# A minibinder against a thioredoxin domain-containing protein

A phenylalanine is the one helical residue in a binding site otherwise made of loops and a short strand. It belongs to the target, a thioredoxin domain-containing protein from Pseudomonadota.

Target sequence: MASLHPPLCDFGWHAPDFDLPGTDGQRHTLASLRGPKGLVIVFICNHCPFVQAIAARLVRDARDLQAKGIGFAAISSNDVVSYPEDGFVEMGDFARHHGFPFPYLFDEDQSVARAYGAVCTPDFFGFNADLALQYRGRLDDTGRGQPKPDARRELFEAMVQVADTGRGPAEQIASIGCSLKWKV

Starting binder: QKRKRYRMKSKEDREYLEDIAREYGAESFEIVPLNLEKNIQVIEFYDKDGEEIAVMWMQGPMEEVR

All structures and outcomes here are computed, not measured. Each candidate is made from, and compared with, the incumbent, meaning the best design so far. Substituted residues are always the binder's, and the partners they touch are the target's.

## The binder's first helix and fourth strand

Candidate 1 combines p.Asp13Tyr in the helix with p.Trp57Tyr in the strand. Asp13 hydrogen-bonds to target His5, while Trp57 lies against Leu8, Val119, Arg136 and Ala174. The pair is predicted to boost binding greatly and becomes the incumbent. Tyr57 keeps all those partners except Ala174, and binder Tyr13, Tyr16 and Met58 now meet target Pro6. Covering that nonpolar ring may explain the gain.

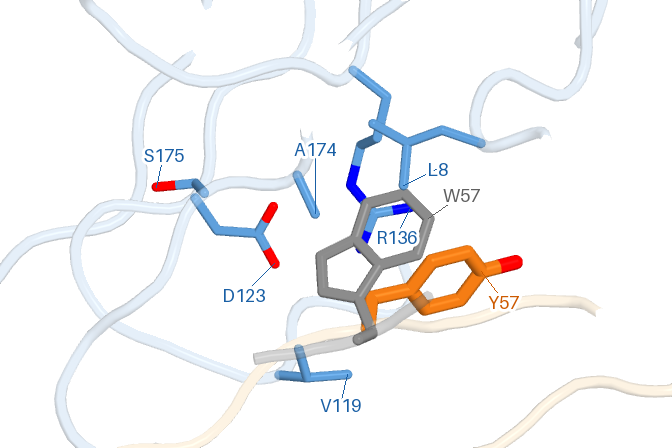
p.Trp57Tyr near target Leu8, Val119 and Arg136, with the old side chain gray, the new one orange and target residues blue. Each close-up shows one of several predicted models, with close polar atoms joined by dashes; a bond that most other predictions lack is treated as absent in the text.

Candidate 2 carries p.Glu23Phe, p.Ile53Val, p.Met56Arg and p.Tyr57Ile. Helical Glu23 hydrogen-bonds to the target's Arg144 backbone, Ile53 grazes Phe50, Met56 touches Ile176, and Tyr57 covers Leu8, Val119 and Arg136. It is a far poorer predicted binder, with no reliable placement. A charge beside hydrophobic Ile176 is one possible cause.

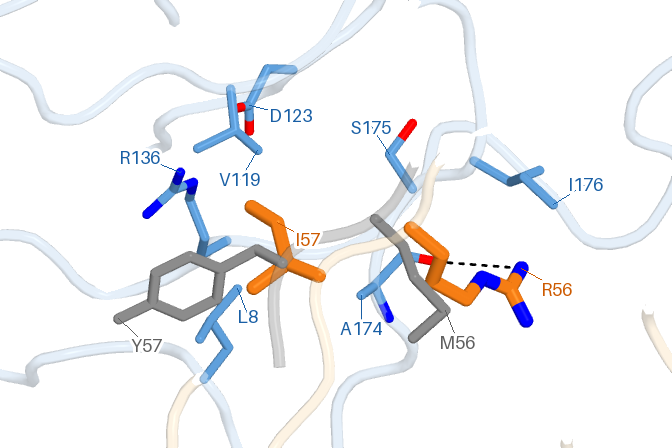
p.Tyr57Ile and p.Met56Arg near target Leu8, Arg136 and Ile176.

Candidate 3 makes p.Glu23Gly and p.Glu52Asp, changing residues that hydrogen-bond to the target's Arg144 backbone and Ser179, respectively. This is predicted to be very harmful. Asp52 keeps its bond, but Gly23 has no lasting partner, and binder Tyr13 and Tyr16 leave target Pro6. Glycine may loosen the helix.

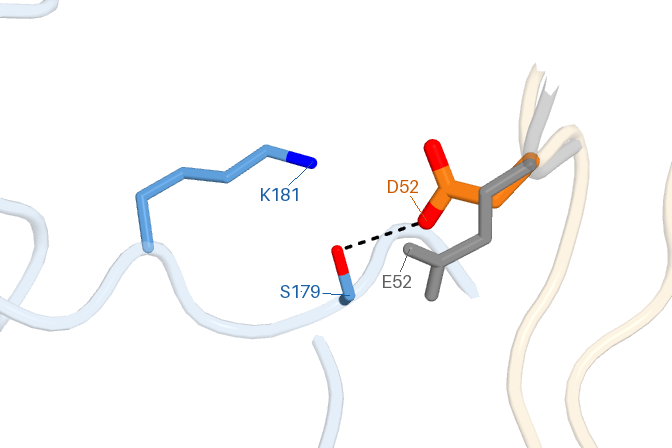
p.Glu52Asp beside target Ser179 and Lys181.

Candidate 4 brings p.Glu23Arg, p.Tyr24Phe, p.Val55Pro and p.Gln59Tyr. Glu23 and Tyr24 bond to target Arg144, with Tyr24 also touching Phe50 and Ile176. Val55 pairs backbones with Gly177, and Gln59 brushes Pro6 and Pro7. Predicted binding diminishes sharply, and the pose is uncertain. Proline lacks an amide hydrogen, so it could disrupt the strand pairing.

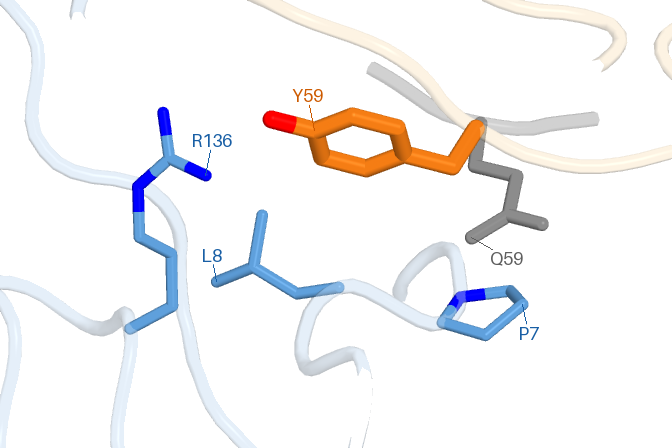
p.Gln59Tyr near target Pro7 and Leu8, with the variant laid onto the earlier pose.

In candidate 5, p.Glu23Leu and p.Met56Gln replace the residues meeting the target's Arg144 backbone and Ile176. The result is a poorer predicted binder. Leu23 makes no steady contact, and Gln56 shifts to Ala174, perhaps because its polar amide suits Ile176 less well.

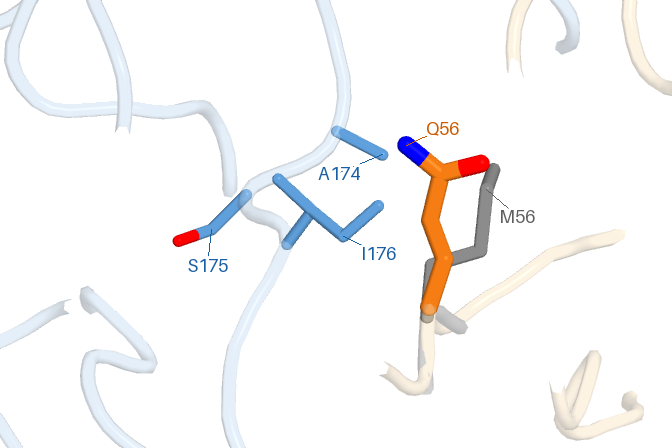
p.Met56Gln beside target Ala174 and Ile176.

Candidate 6 pairs p.Tyr16Leu with p.Glu52His. Tyr16 rests on target His5 and Pro6, and Glu52 bonds to Ser179. The substitutions are predicted to diminish binding greatly. No dependable pose emerges, so contacts cannot say which matters.

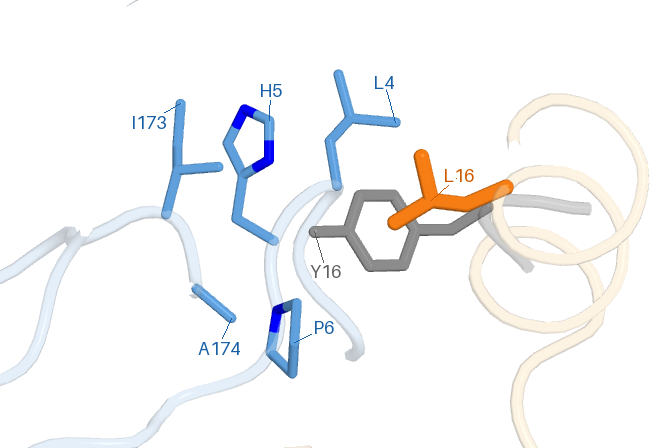
p.Tyr16Leu near target His5 and Pro6.

Candidate 7 contains p.Glu23Ser, p.Glu52Asp and p.Ala54Leu. The glutamates bond to target Arg144 and Ser179, while Ala54 touches Phe50 and Ile176. It is a much poorer predicted binder. Asp52 and Leu54 retain their partners, leaving the lost bond at position 23 as a tentative explanation.

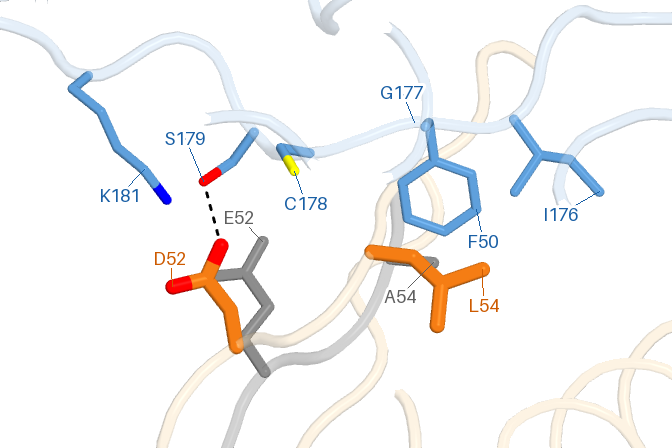
p.Ala54Leu and p.Glu52Asp near target Phe50, Ile176 and Ser179.

Candidate 8 introduces p.Tyr16Phe, p.Ile53Val and p.Gln59Leu. Tyr16 covers target His5 and Pro6, Ile53 skims Phe50, and Gln59 skims Pro6 and Pro7. The set is predicted to be harmful. Phe16 loses His5, yet Leu59 gains a backbone bond to Pro7 and binder Glu52 a salt bridge to target Lys181. These contacts do not readily explain the decline.

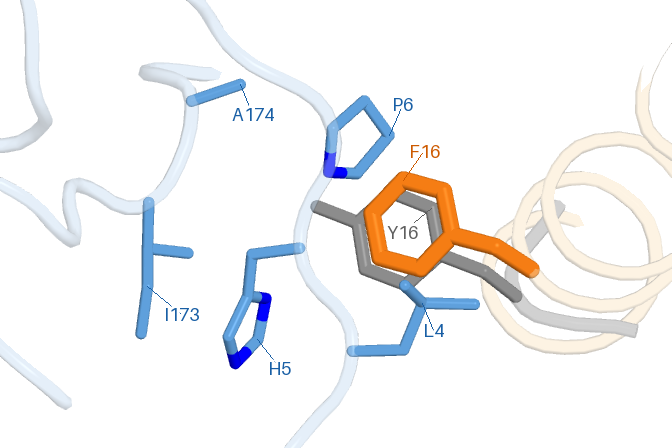
p.Tyr16Phe near target His5 and Pro6.

## Around the target's strand and Val119

Candidate 9 makes p.Tyr24Arg, p.Leu34Tyr, p.Glu52Leu and p.Tyr57Phe. Tyr24 meets target Phe50, Arg144 and Ile176, Leu34 on the second strand grazes Val119, Glu52 bonds to Ser179, and Tyr57 covers Leu8, Val119 and Arg136. This is a far poorer predicted binder, without a trustworthy pose. Arginine may suit the hydrophobic Phe50 and Ile176 badly.

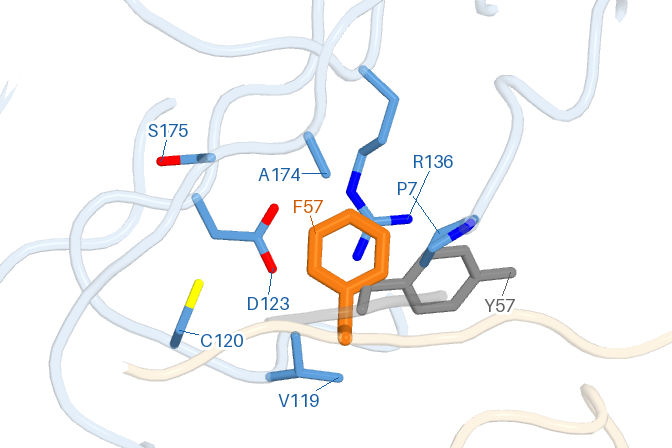
p.Tyr57Phe near target Val119 and Arg136.

Candidate 10 changes three neighbors with p.Val55Thr, p.Met56Ile and p.Tyr57Phe. Val55 meets target Cys120, Gly177 and Ser179, Met56 meets Ile176, and Tyr57 meets Leu8, Val119 and Arg136. Together they are predicted to be very harmful. All those partners remain, so the contacts offer no explanation.

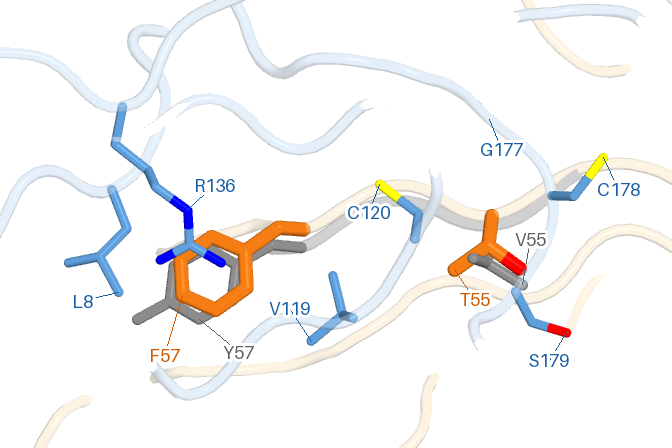
p.Val55Thr and p.Tyr57Phe near target Cys120, Arg136 and Gly177.

Candidate 11 combines p.Glu23Met, p.Leu34Val, p.Val55Ile and p.Gln59Asn. Glu23 bonds to target Arg144, Val55 pairs with Gly177, and Leu34 and Gln59 lightly touch Val119 and Pro6/Pro7, respectively. Predicted binding diminishes steeply. Ile55 reaches Val119, but Met23 and Val34 lack steady partners, binder Val42 leaves Val119, and both Tyr13 and Tyr16 leave Pro6. The bulkier isoleucine may shift the binder.

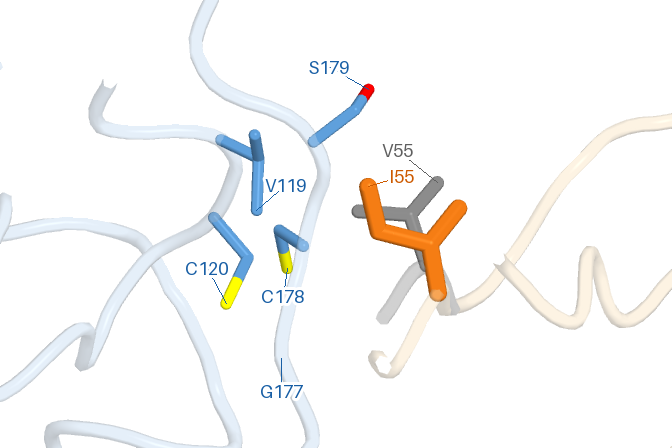
p.Val55Ile near target Val119, Cys120 and Gly177.

## Between the target's N-terminal loop and strand

Candidate 12 has p.Tyr16Asn and p.Gln59Tyr, altering the ring against target His5 and Pro6 and the amide grazing Pro6 and Pro7. It is a much poorer predicted binder and cannot be placed with confidence. Small, polar asparagine plausibly covers the loop less well.

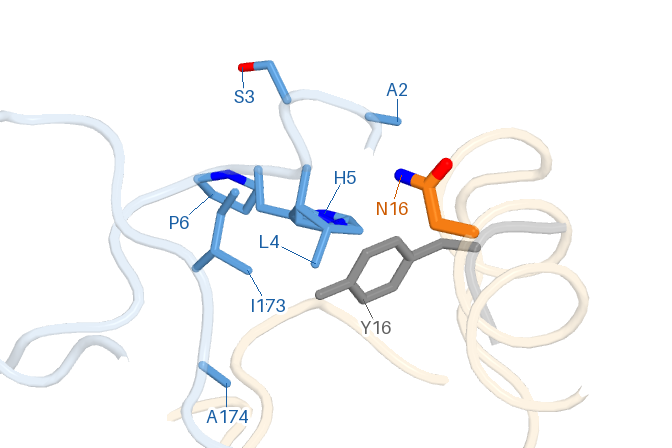
p.Tyr16Asn near target His5 and Pro6.

Candidate 13 carries p.Tyr13Ile, p.Tyr24Lys and p.Val55Trp. Tyr13 touches target Pro6, Tyr24 touches Phe50, Arg144 and Ile176, and Val55 sits against Cys120 and Ser179. The combination is predicted to be very harmful, and its pose is unresolved. Tryptophan may be too large where the strands pair.

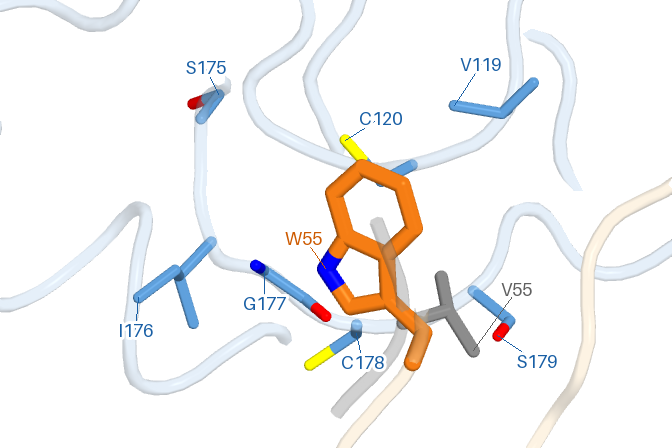
p.Val55Trp near target Cys120, Gly177 and Ser179.

Candidate 14 brings p.Tyr24Trp, p.Ile53Lys, p.Tyr57His and p.Gln59Met. Tyr24 meets target Phe50, Arg144 and Ile176, Ile53 grazes Phe50, Tyr57 covers Leu8, Val119 and Arg136, and Gln59 brushes Pro6 and Pro7. It is a better predicted binder and becomes the incumbent. Trp24 keeps its neighbors but loses the Arg144 hydrogen bond. His57 bonds to Arg136 and the Leu8 backbone, while Met59 pairs backbones with Pro7 and lies along Pro7 to Asp10. This closer hold on the loop may account for the gain.

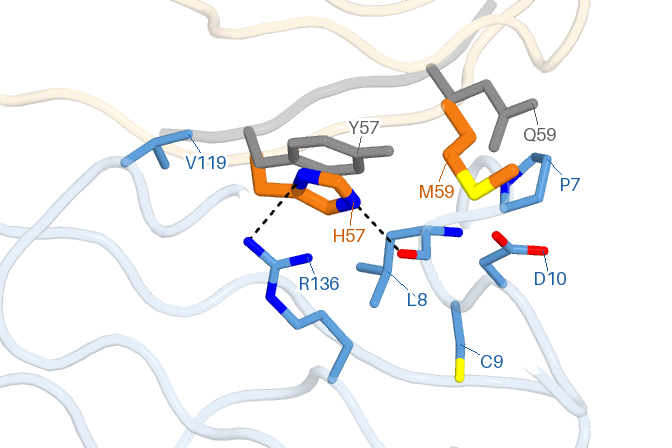
p.Tyr57His and p.Gln59Met near target Pro7, Leu8 and Arg136.

Candidate 15 makes p.Trp24Leu, p.Ala54Tyr and p.Val55Ala. Trp24 and Ala54 both touch target Phe50 and Ile176, with Trp24 also at Arg144, and Val55 meets Cys120, Gly177 and Ser179. The trio is predicted to be helpful and is carried forward. Leu24 keeps only Ile176, now also touched by binder Ile20, while Tyr54 lies against Phe50 and Gly177. Ala55 preserves the Gly177 pairing, and Lys53 and Tyr54 add backbone bonds to Ser179. Redistributing bulk may let the strands pair further.

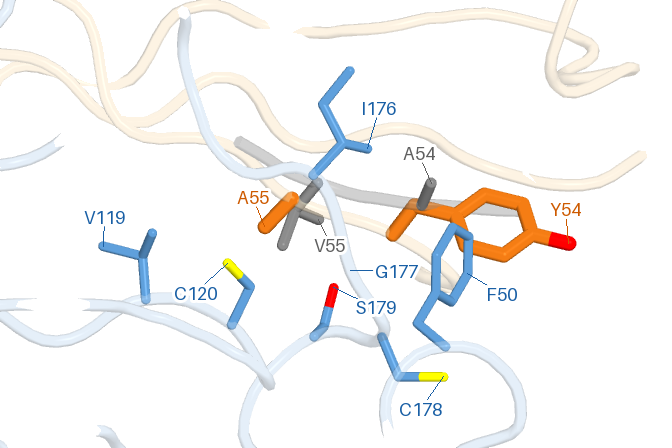
p.Val55Ala and p.Ala54Tyr near target Phe50, Gly177 and Ser179.

Candidate 16 contains p.Glu52Asp, p.Tyr54Phe, p.Met58Tyr and p.Met59Arg. Glu52 bonds to target Ser179, Tyr54 meets Phe50, Gly177 and Ser179, and the methionines cover Pro6 to Cys9. It is a poorer predicted binder. Asp52 and Phe54 keep their bonds, and Arg59 and binder Tyr13 gain some. However, Tyr58 and binder Tyr16 lose Pro6, and binder His57 loses its Leu8 bond, suggesting a less favorable fit along the loop.

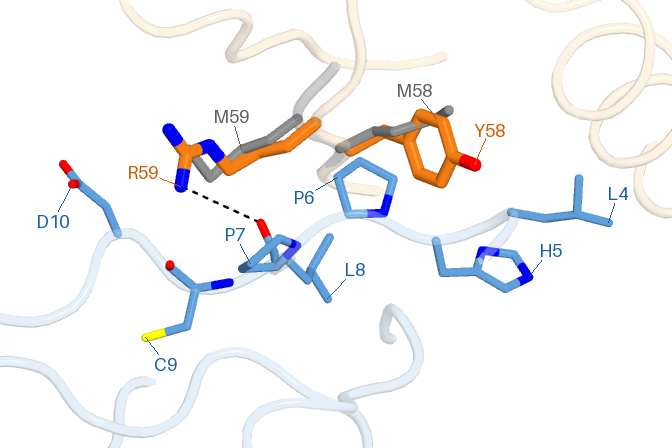
p.Met59Arg and p.Met58Tyr along target Leu4 to Asp10.

## The binder's loop beside target Asp10

Candidate 17 pairs p.Leu34Asn with p.Lys38His. Leu34 skims target Gly117 and Val119, and Lys38 forms a salt bridge with Asp10. The pair is predicted to diminish binding greatly. Asn34 has no lasting contact, His38 moves to target Trp13 and the Arg114 to Gly117 stretch, and binder His57 loses its Arg136 bond. Mostly neutral histidine probably cannot replace lysine's charge.

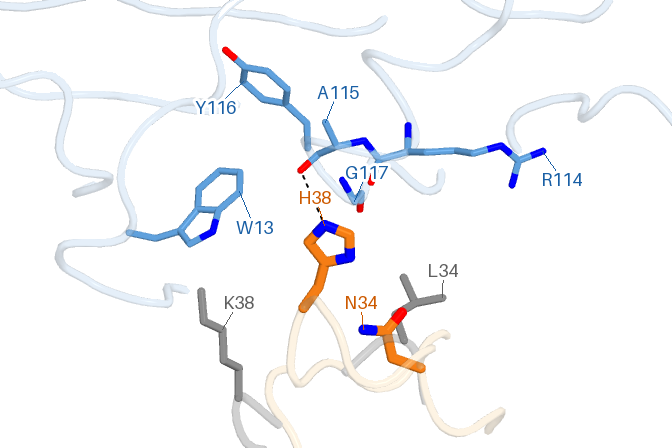
p.Lys38His and p.Leu34Asn near target Trp13 and Gly117, with the old binder laid onto the new pose.

## What the target wants

Candidate 15 is the overall best, a far better predicted binder than the start, with a confidently modelled interface.

Final binder: QKRKRYRMKSKEYREYLEDIARELGAESFEIVPLNLEKNIQVIEFYDKDGEEKYAMHMMGPMEEVR

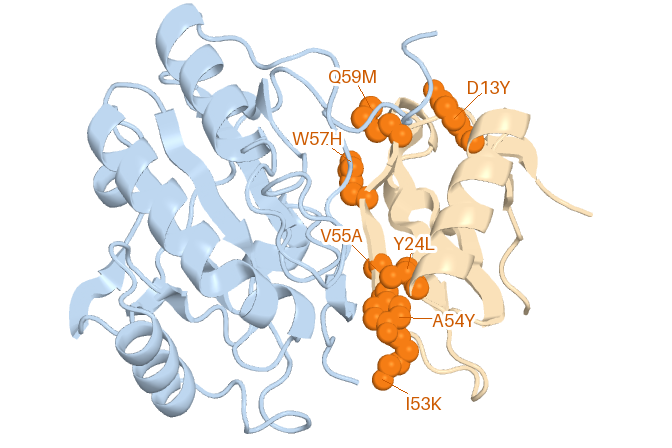
The final complex, with the target pale blue, the binder pale orange and side chains that differ from the start as orange spheres.

No substitution appears alone, so individual preferences are inferences. The predictions favor a binder strand whose residues 53 to 55 hydrogen-bond through their backbone to target Gly177 and Ser179, with a small side chain at 55 and an aromatic one at 54 against Phe50. Nonpolar Ile20, Leu24 and Met56 cover target Ile176.

Along the target's N-terminal loop, they favor binder Tyr13, Tyr16 and Met58 around Pro6, and a long nonpolar residue at 59. Position 57 suits a polar ring that can bond to target Leu8 and Arg136, and position 38 a positive charge facing Asp10.

They argue against proline or great bulk at binder position 55, positive charge at 24 or 56, and uncovering target Pro6. Binder Glu23 and Glu52 also seem worth keeping, since every candidate replacing either is a poorer predicted binder.